Designing a nanobody against the CSF-1 receptor

The surface this nanobody covered was mostly a stretch of beta strands on an Ig-like C2-type domain of the human macrophage colony-stimulating factor 1 receptor. Leucines, threonines and a tryptophan made up much of it, with several arginines nearby.

Target sequence: AYLNLSSEQNLIQEVTVGEGLNLKVMVEAYPGLQGFNWTYLGPFSDHQPEPKLANATTKDTYRHTFTLSLPRLKPSEAGRYSFLARNPGGWRALTFELTLR

Starting nanobody: DVQLVESGGGLVHPGGSLRLSCAASGRTSGLLFMGWFRQAPGKDREFVAAIIVAAGNAYYADSVQGRFTISRDNDKNSVYLQMNSLKPEDTAVYYCAAISRALVRFVAGDFDYWGRGTQVTVSS

Here is the predicted structure of the unmutated complex.
């Protein structure tokens, strides 16, 4: 089994309140994914991303791009976000940190 | 740095339950994940369960899904593993582990902090 997570974005980013932002994780998985999610880790609120703000696009059977949209960043949405995914090879996580400019 | 101390291991009959505890101390504010691994004689350490320290979301190996529950206590910097419906194949040394790095696989090689382990034996 094979599962790789990566991003072309810096994992630590300075961000501006009111601007739009997408967090993107590229996933290579064989066999295909059994589960995945985005989780907000804080510290500025205890909310979790709404499912409608998360989407996936499939490049082929083994490659997917997962995007979490933050279309108008609020101060409470700064902080850390983890994308987690699994297949028969186990769980993997990739964590972003958004610091306010 | 971070120190992890496990407790709660022991001998139990098949079908029984145990609860493991792991207390963390030191520079714990940067930890992203805490979790449990286990090692049976002659085998590699294998992932059992992990929890996101800040958010409380839990993740399990397939072999324990539905039988084990990982939880946390924010006030005590502790995590717990409730192990129900124990089977002889659950016999192992259980290790608490933790990590603060952004990219992590839930495998032993990626975790930076480890306890000394606590023995769990499931036998008639």
């Amino acid at each position: 089994a094979y599962l790789n997570l990566s991003s072309e974005q810096n994992l630590i980013q300075e961000v501006t309140v009111g601007e739009g932002l997408n967090l993107k994780v590229m996933v290579e998985a064989y066999p295909g994914l059994q589960g995945f999610n985005w989780t907000y880790l804080g510290p500025f609120s205890d909310h979790q991303p709404e499912p409608k703000l998360a989407n996936a696009t499939t490049k082929d059977t083994y490659r997917h791009t997962f995007t979490l949209s933050l279309p108008r960043l609020k101060p409470s949405e700064a902080g850390r976000y983890s994308f987690l995914a699994r297949n028969p090879g186990g769980w993997r996580a990739l964590t972003f940190e958004l610091t306010l400019r | 740095d971070v120190q992890l101390v496990e407790s709660g291991g022991g001998l139990v009959h098949p079908g029984g339950s145990l609860r493991l505890s792991c207390a963390a101390s030191g520079r714990t504010s940067g930890l992203l994940f805490m979790g449990w691994f286990r090692q049976a004689p002659g085998k590699d350490r294998e992932f059992v369960a992990a929890i996101i320290v800040a958010a409380g979301n839990a993740y399990y190996a397939d072999s324990v899904q539905g039988r084990f529950t990982i939880s946390r206590d924010n006030d005590k910097n502790s995590v717990y593993l409730q192990m129900n419906s124990l089977k002889p194949e659950d016999t192992a040394v259980y290790y608490c582990a933790a990590i603060s790095r952004a990219l992590v696989r839930f495998v032993a090689g990626d975790f930076d902090y480890w306890g000394r382990g606590t023995q769990v034996t499931v036998s008639s």

All structures here were computed, as was every verdict on whether binding rose, fell or held; nothing was measured. Residues are numbered sequentially along each chain, without an antibody numbering scheme.

In the starting model, the binder's CDR3 loop ran alongside the target strand from W91 to T95, pairing backbone to backbone. CDR1 and CDR2 covered the adjoining surface, including target L41 and L84. Each round made replacements in the best design so far, initially the starting nanobody, and was compared with it.

1. R105F+F106H yielded a binder predicted to grip the target less firmly than the starting design. In CDR3, R105 had rested against target R92 despite their like charges, while F106 packed on target L84 and W91. The variant had no reliable pose. Polar histidine may have suited that greasy patch poorly, but the two replacements could not be judged separately.

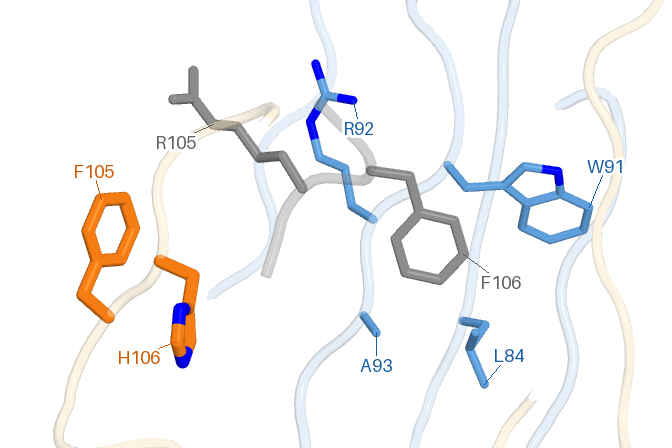
R105F+F106H overlaid on the earlier pose near target L84, W91 and R92, with old side chains gray, new ones orange and target residues blue. These views use one predicted model apiece and draw its polar contacts as dashes; the text counts only contacts that most of the models share.

2. When F33G+R105Q was applied, predicted binding went down. The binder's F33, in CDR1, had lain against target L84 and A93, and glycine left no side chain to do so. Glutamine removed the positive charge facing R92, yet no convincing complex emerged, and either change could have been responsible.

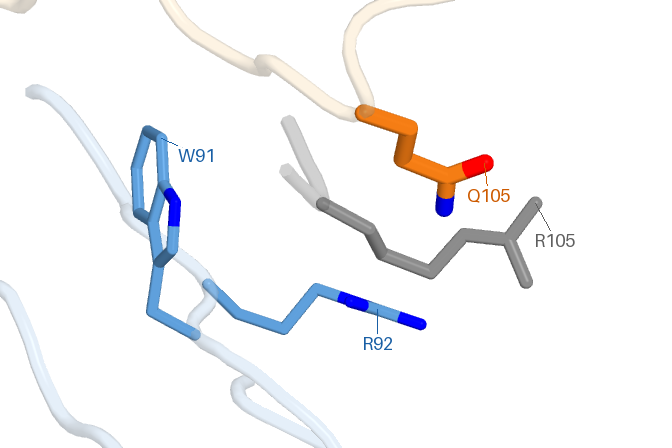
R105Q beside target W91 and R92.

3. What V104I did to modelled binding was weaken it. This CDR3 valine had hydrogen-bonded through its backbone to target A93. Isoleucine could in principle do the same, so the contacts did not explain why the variant's placement became uncertain.

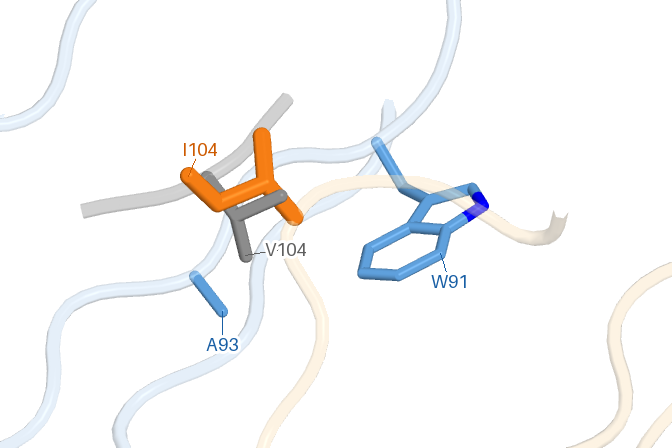
V104I beside target W91 and A93.

4. L32E+A102S likely made the nanobody a looser binder. L32 in CDR1 had packed on target R80 and T95, and A102 in CDR3 had both touched T95 and paired with its backbone. Glutamate might have attracted R80, but no dependable pose appeared. Making both positions more polar may have cost useful packing around T95.

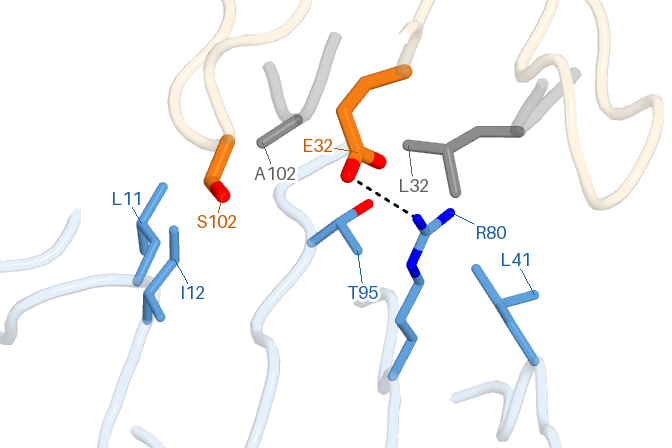
L32E+A102S near target L11, I12, R80 and T95.

5. For L103M, predicted binding was lower. The CDR3 leucine had sat against target L94, and the methionine variant could not be placed with confidence. Both side chains are hydrophobic, so leucine's compact, branched shape may have mattered.

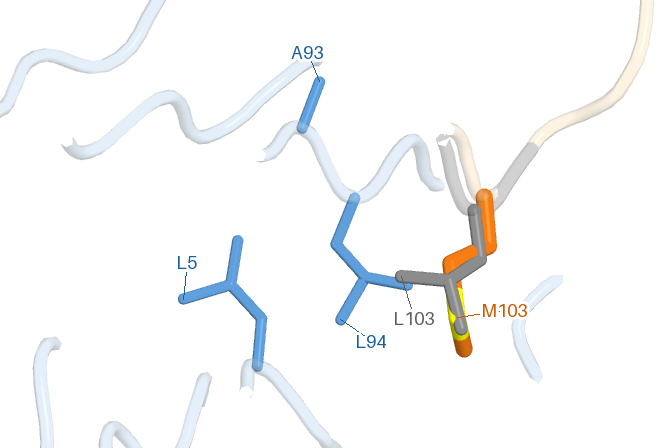
L103M near target L5, A93 and L94.

6. I52G+N57V gave a binder expected to hold the target less firmly. In CDR2, I52 had packed on target T39 and L41, while N57 only grazed T39. The model found no settled arrangement. Losing the isoleucine side chain was a plausible cause, though valine's part remained unknown.

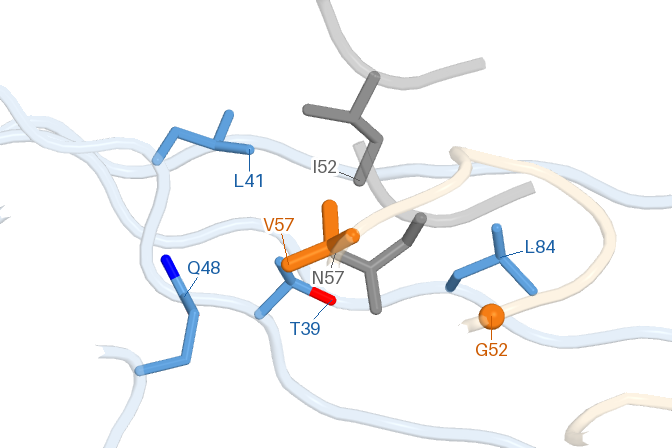
I52G+N57V near target T39, L41, Q48 and L84.

7. With F33S+Y59K applied, computed binding fell. The binder's Y59, in CDR2, had hydrogen-bonded to target N37 and packed on L84 and W91, and F33 had also covered L84. Exchanging both rings for polar side chains probably left that hydrophobic patch poorly matched, and no clear pose remained.

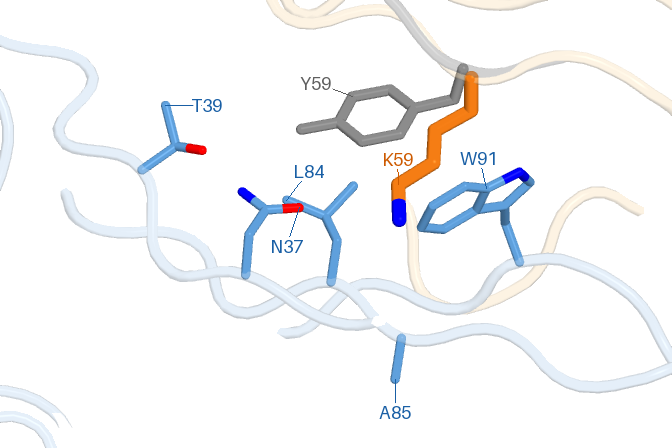
Y59K overlaid on the earlier pose near target N37, L84 and W91.

8. The predicted effect of I52F was to weaken binding. Phenylalanine kept the position hydrophobic but put a broad ring where isoleucine had met target T39 and L41, and the complex became uncertain. Together with round 6, this suggested a site suited to a medium-sized side chain.

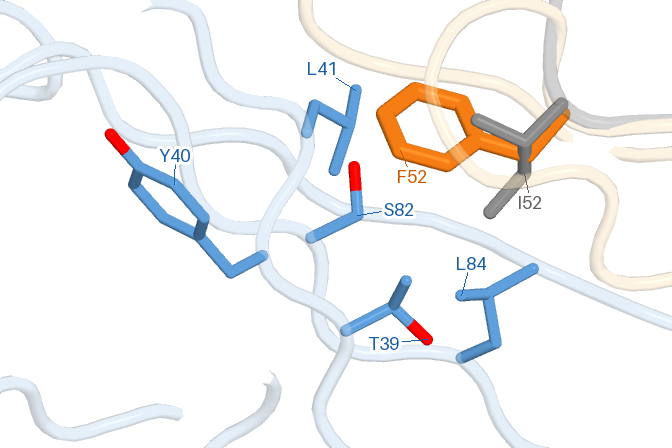
I52F overlaid on the earlier pose near target T39, L41 and L84.

9. Y59Q likely loosened the binder's hold. Glutamine can form hydrogen bonds, as tyrosine had with target N37, but offers no ring to lay against L84 and W91. The variant lacked a trustworthy pose, which hinted that hydrogen-bonding ability alone was not enough here.

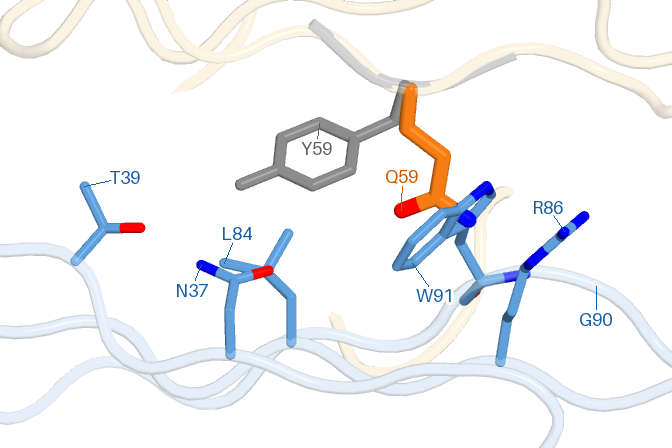
Y59Q overlaid on the earlier pose near target N37, L84 and W91.

10. For F106I, modelled binding was lower. F106 had packed on target L84 and W91 while pairing with the W91 backbone, and the isoleucine variant had no well-defined placement. A flat hydrophobic ring probably fitted against the tryptophan better than a branched chain did.

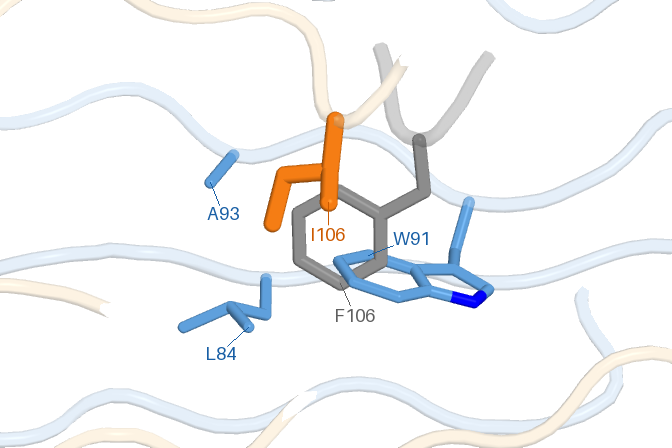
F106I near target L84, W91 and A93.

11. A102R yielded a binder predicted to grip the target far more firmly. Like alanine, the arginine packed on target T95 and hydrogen-bonded to its backbone. It also reached target L11 and I12 and formed a salt bridge with E97. Arginine's hydrocarbon stem and charged tip apparently suited a spot where greasy residues lay beside an acid. This became the best design so far.

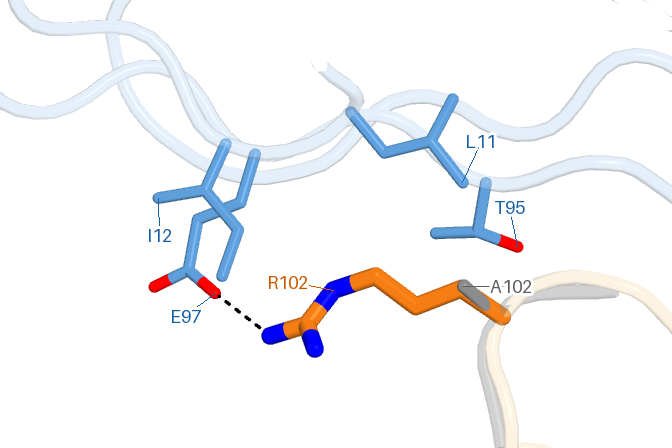
A102R with target L11, I12, T95 and E97.

12. When A54S+R105E was applied to the new design, predicted binding dropped sharply. A54 in CDR2 had packed on target L41, where serine offered a more polar partner. Glutamate at 105 gave target R92 an opposite charge to face, yet the variant had no reliable pose.

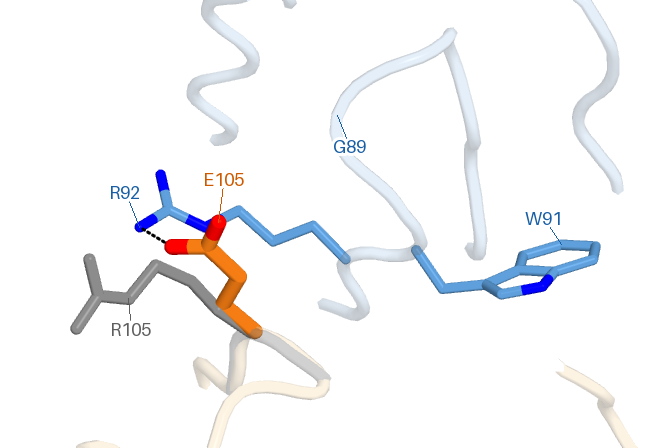
R105E near target G89, W91 and R92.

13. What R105E alone did to computed binding was weaken it greatly. Again the complex was uncertain, so the serine of round 12 was not needed for a large loss. Simple charge matching would have favored glutamate beside target R92. Arginine's packing there may have outweighed the repulsion, but the contacts did not settle this.

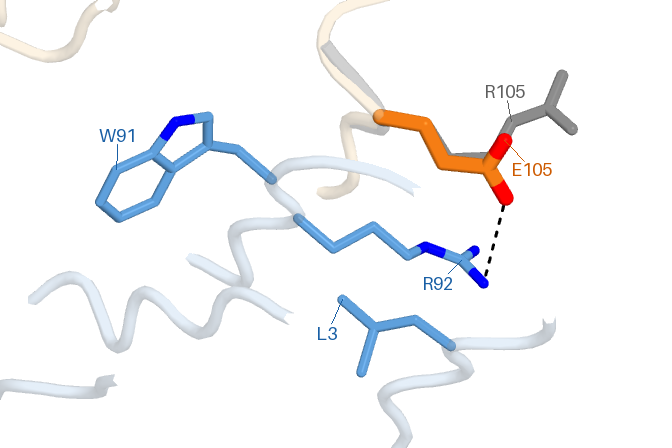
R105E near target L3, W91 and R92.

14. L32I+A55I likely made the nanobody a tighter binder. In CDR2, A55 had only brushed target T39 and Y40, whereas I55 packed on L41. I32 kept the contact with target T95 but gave up R80. Elsewhere, binder I52 lost touch with T39, and F106 with L84. Added hydrophobic cover on L41 may have outweighed those losses, though neither replacement was tested alone. Both were carried forward with R102.

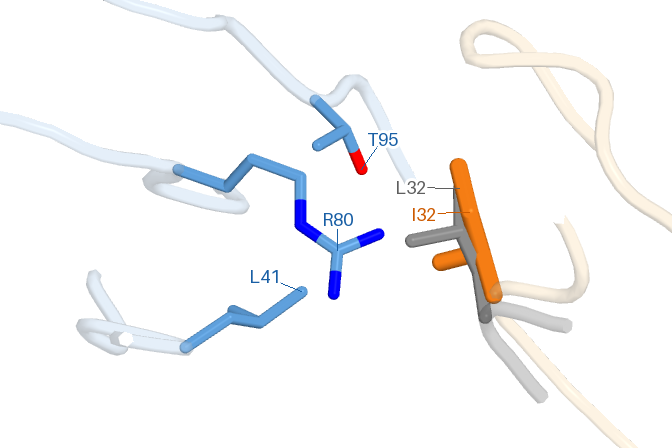
L32I near target L41, R80 and T95.

15. For L103E, predicted binding was far lower. In the best design so far, L103 lay against target L5 as well as L94, while the glutamate variant could not be placed reliably. A charge was probably unwelcome among those leucines.

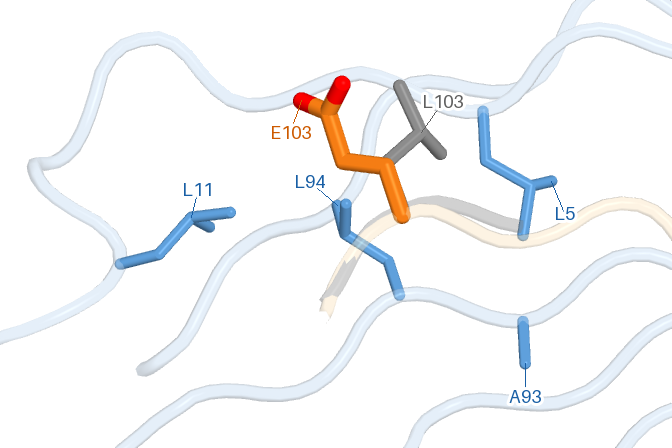
L103E near target L5, L11 and L94.

16. Y59W produced a binder expected to grip much less firmly. By this stage Y59 packed on target L84 and W91 without its earlier hydrogen bond to N37. Tryptophan was aromatic too, but gave no convincing pose. With lysine and glutamine also faring poorly, tyrosine's particular size and shape seemed to matter.

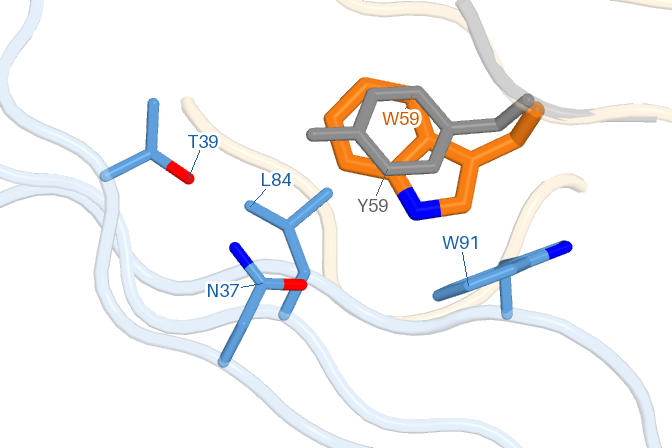
Y59W overlaid on the earlier pose near target N37, L84 and W91.

17. With L103E+R105E applied, modelled binding went down steeply. This variant did have a pose: E105 packed on target R92 and formed a salt bridge with it, E103 kept L94 while trading L5 for L11, and binder I55 gained T39. The new bridge did not rescue the design, perhaps because E103 still put a charge against leucines.

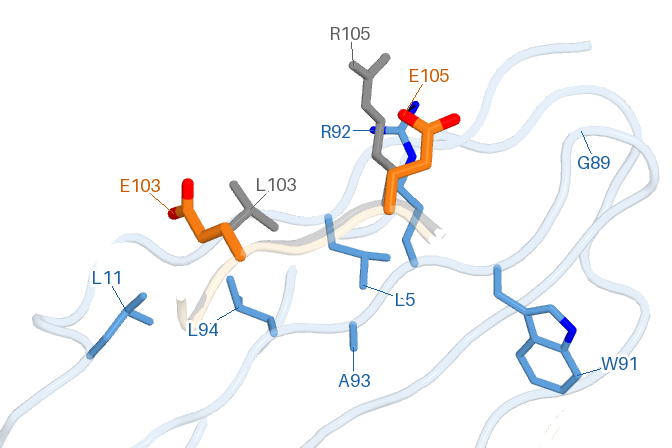
L103E+R105E near target L5, L11, R92 and L94.

18. The predicted effect of I99T was to weaken binding greatly. This CDR3 isoleucine had no consistent contact with the target, so the interface did not explain the loss of a clear pose. It may have supported the loop's shape from within.

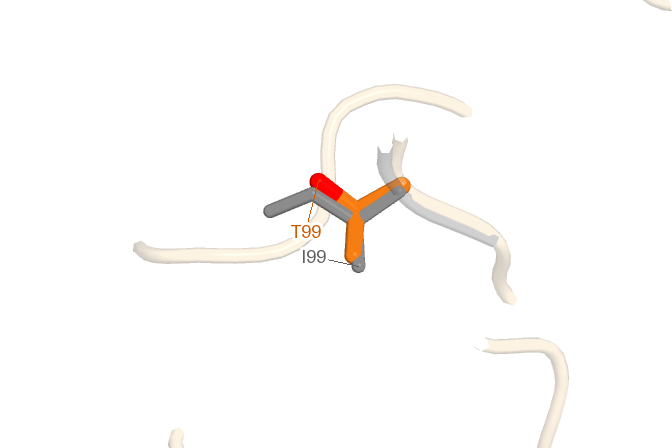
I99T overlaid on the earlier pose, with no target residue close enough to draw.

19. I32L+R105E likely made the nanobody a far looser binder. The restored leucine regained target R80 alongside T95, E105 formed a salt bridge with R92, and binder I55 picked up T39. These favorable-looking contacts did not account for the result, although every variant carrying R105E had fared much worse.

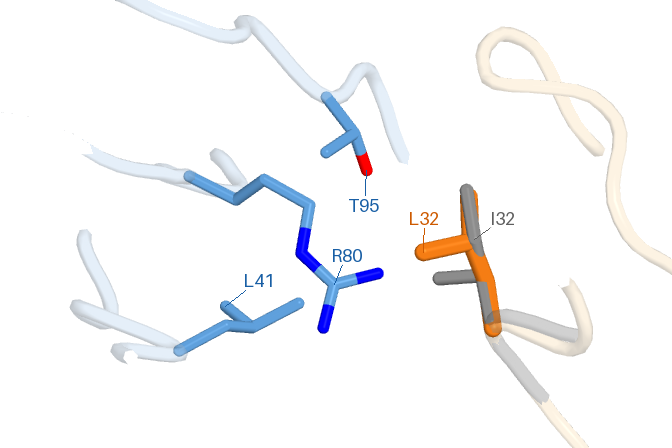
I32L near target L41, R80 and T95.

The best design overall came from round 14 and carried L32I+A55I+A102R. It was predicted to bind far better than the starting nanobody, with moderate confidence in the modelled interface.

Final nanobody: DVQLVESGGGLVHPGGSLRLSCAASGRTSGLIFMGWFRQAPGKDREFVAAIIVAIGNAYYADSVQGRFTISRDNDKNSVYLQMNSLKPEDTAVYYCAAISRRLVRFVAGDFDYWGRGTQVTVSS

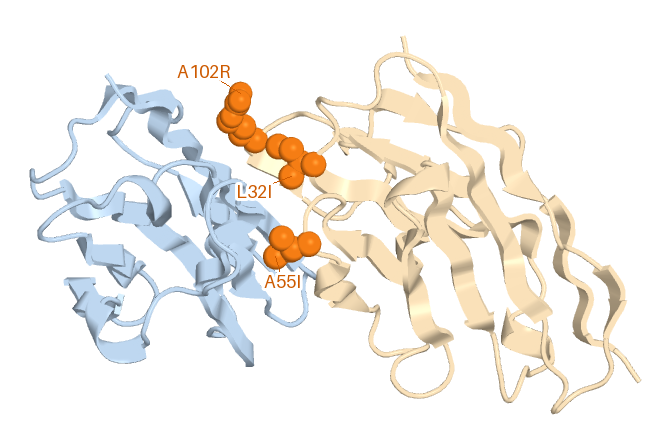
The final complex, with the target pale blue, the binder pale orange and side chains that differ from the start shown as orange spheres.

The predictions favored a binder whose CDR3 paired with the backbone of target W91, A93 and T95 through positions 106, 104 and 102. The clearest gain came from arginine at 102, reaching across target L11 and I12 to E97. The rest of that loop did best with leucine at 103 against target L5 and L94, valine at 104, arginine at 105 beside R92, and phenylalanine at 106 against W91.

Outside CDR3, the preferred design kept F33 and Y59 over target L84, with isoleucines at 52 and 55 on L41 and at 32 on T95. The evidence for 32, 33 and 55 came only from paired replacements. In the framework, Y60 made a backbone hydrogen bond to target W91 and D62 a salt bridge with R86; neither was varied.

The predictions argued against polar or charged side chains on the hydrophobic patches, larger rings at 52 or 59, and threonine in place of I99. Even mild swaps at 103 and 104 were disfavored. So was glutamate at 105, including when it formed a salt bridge with target R92.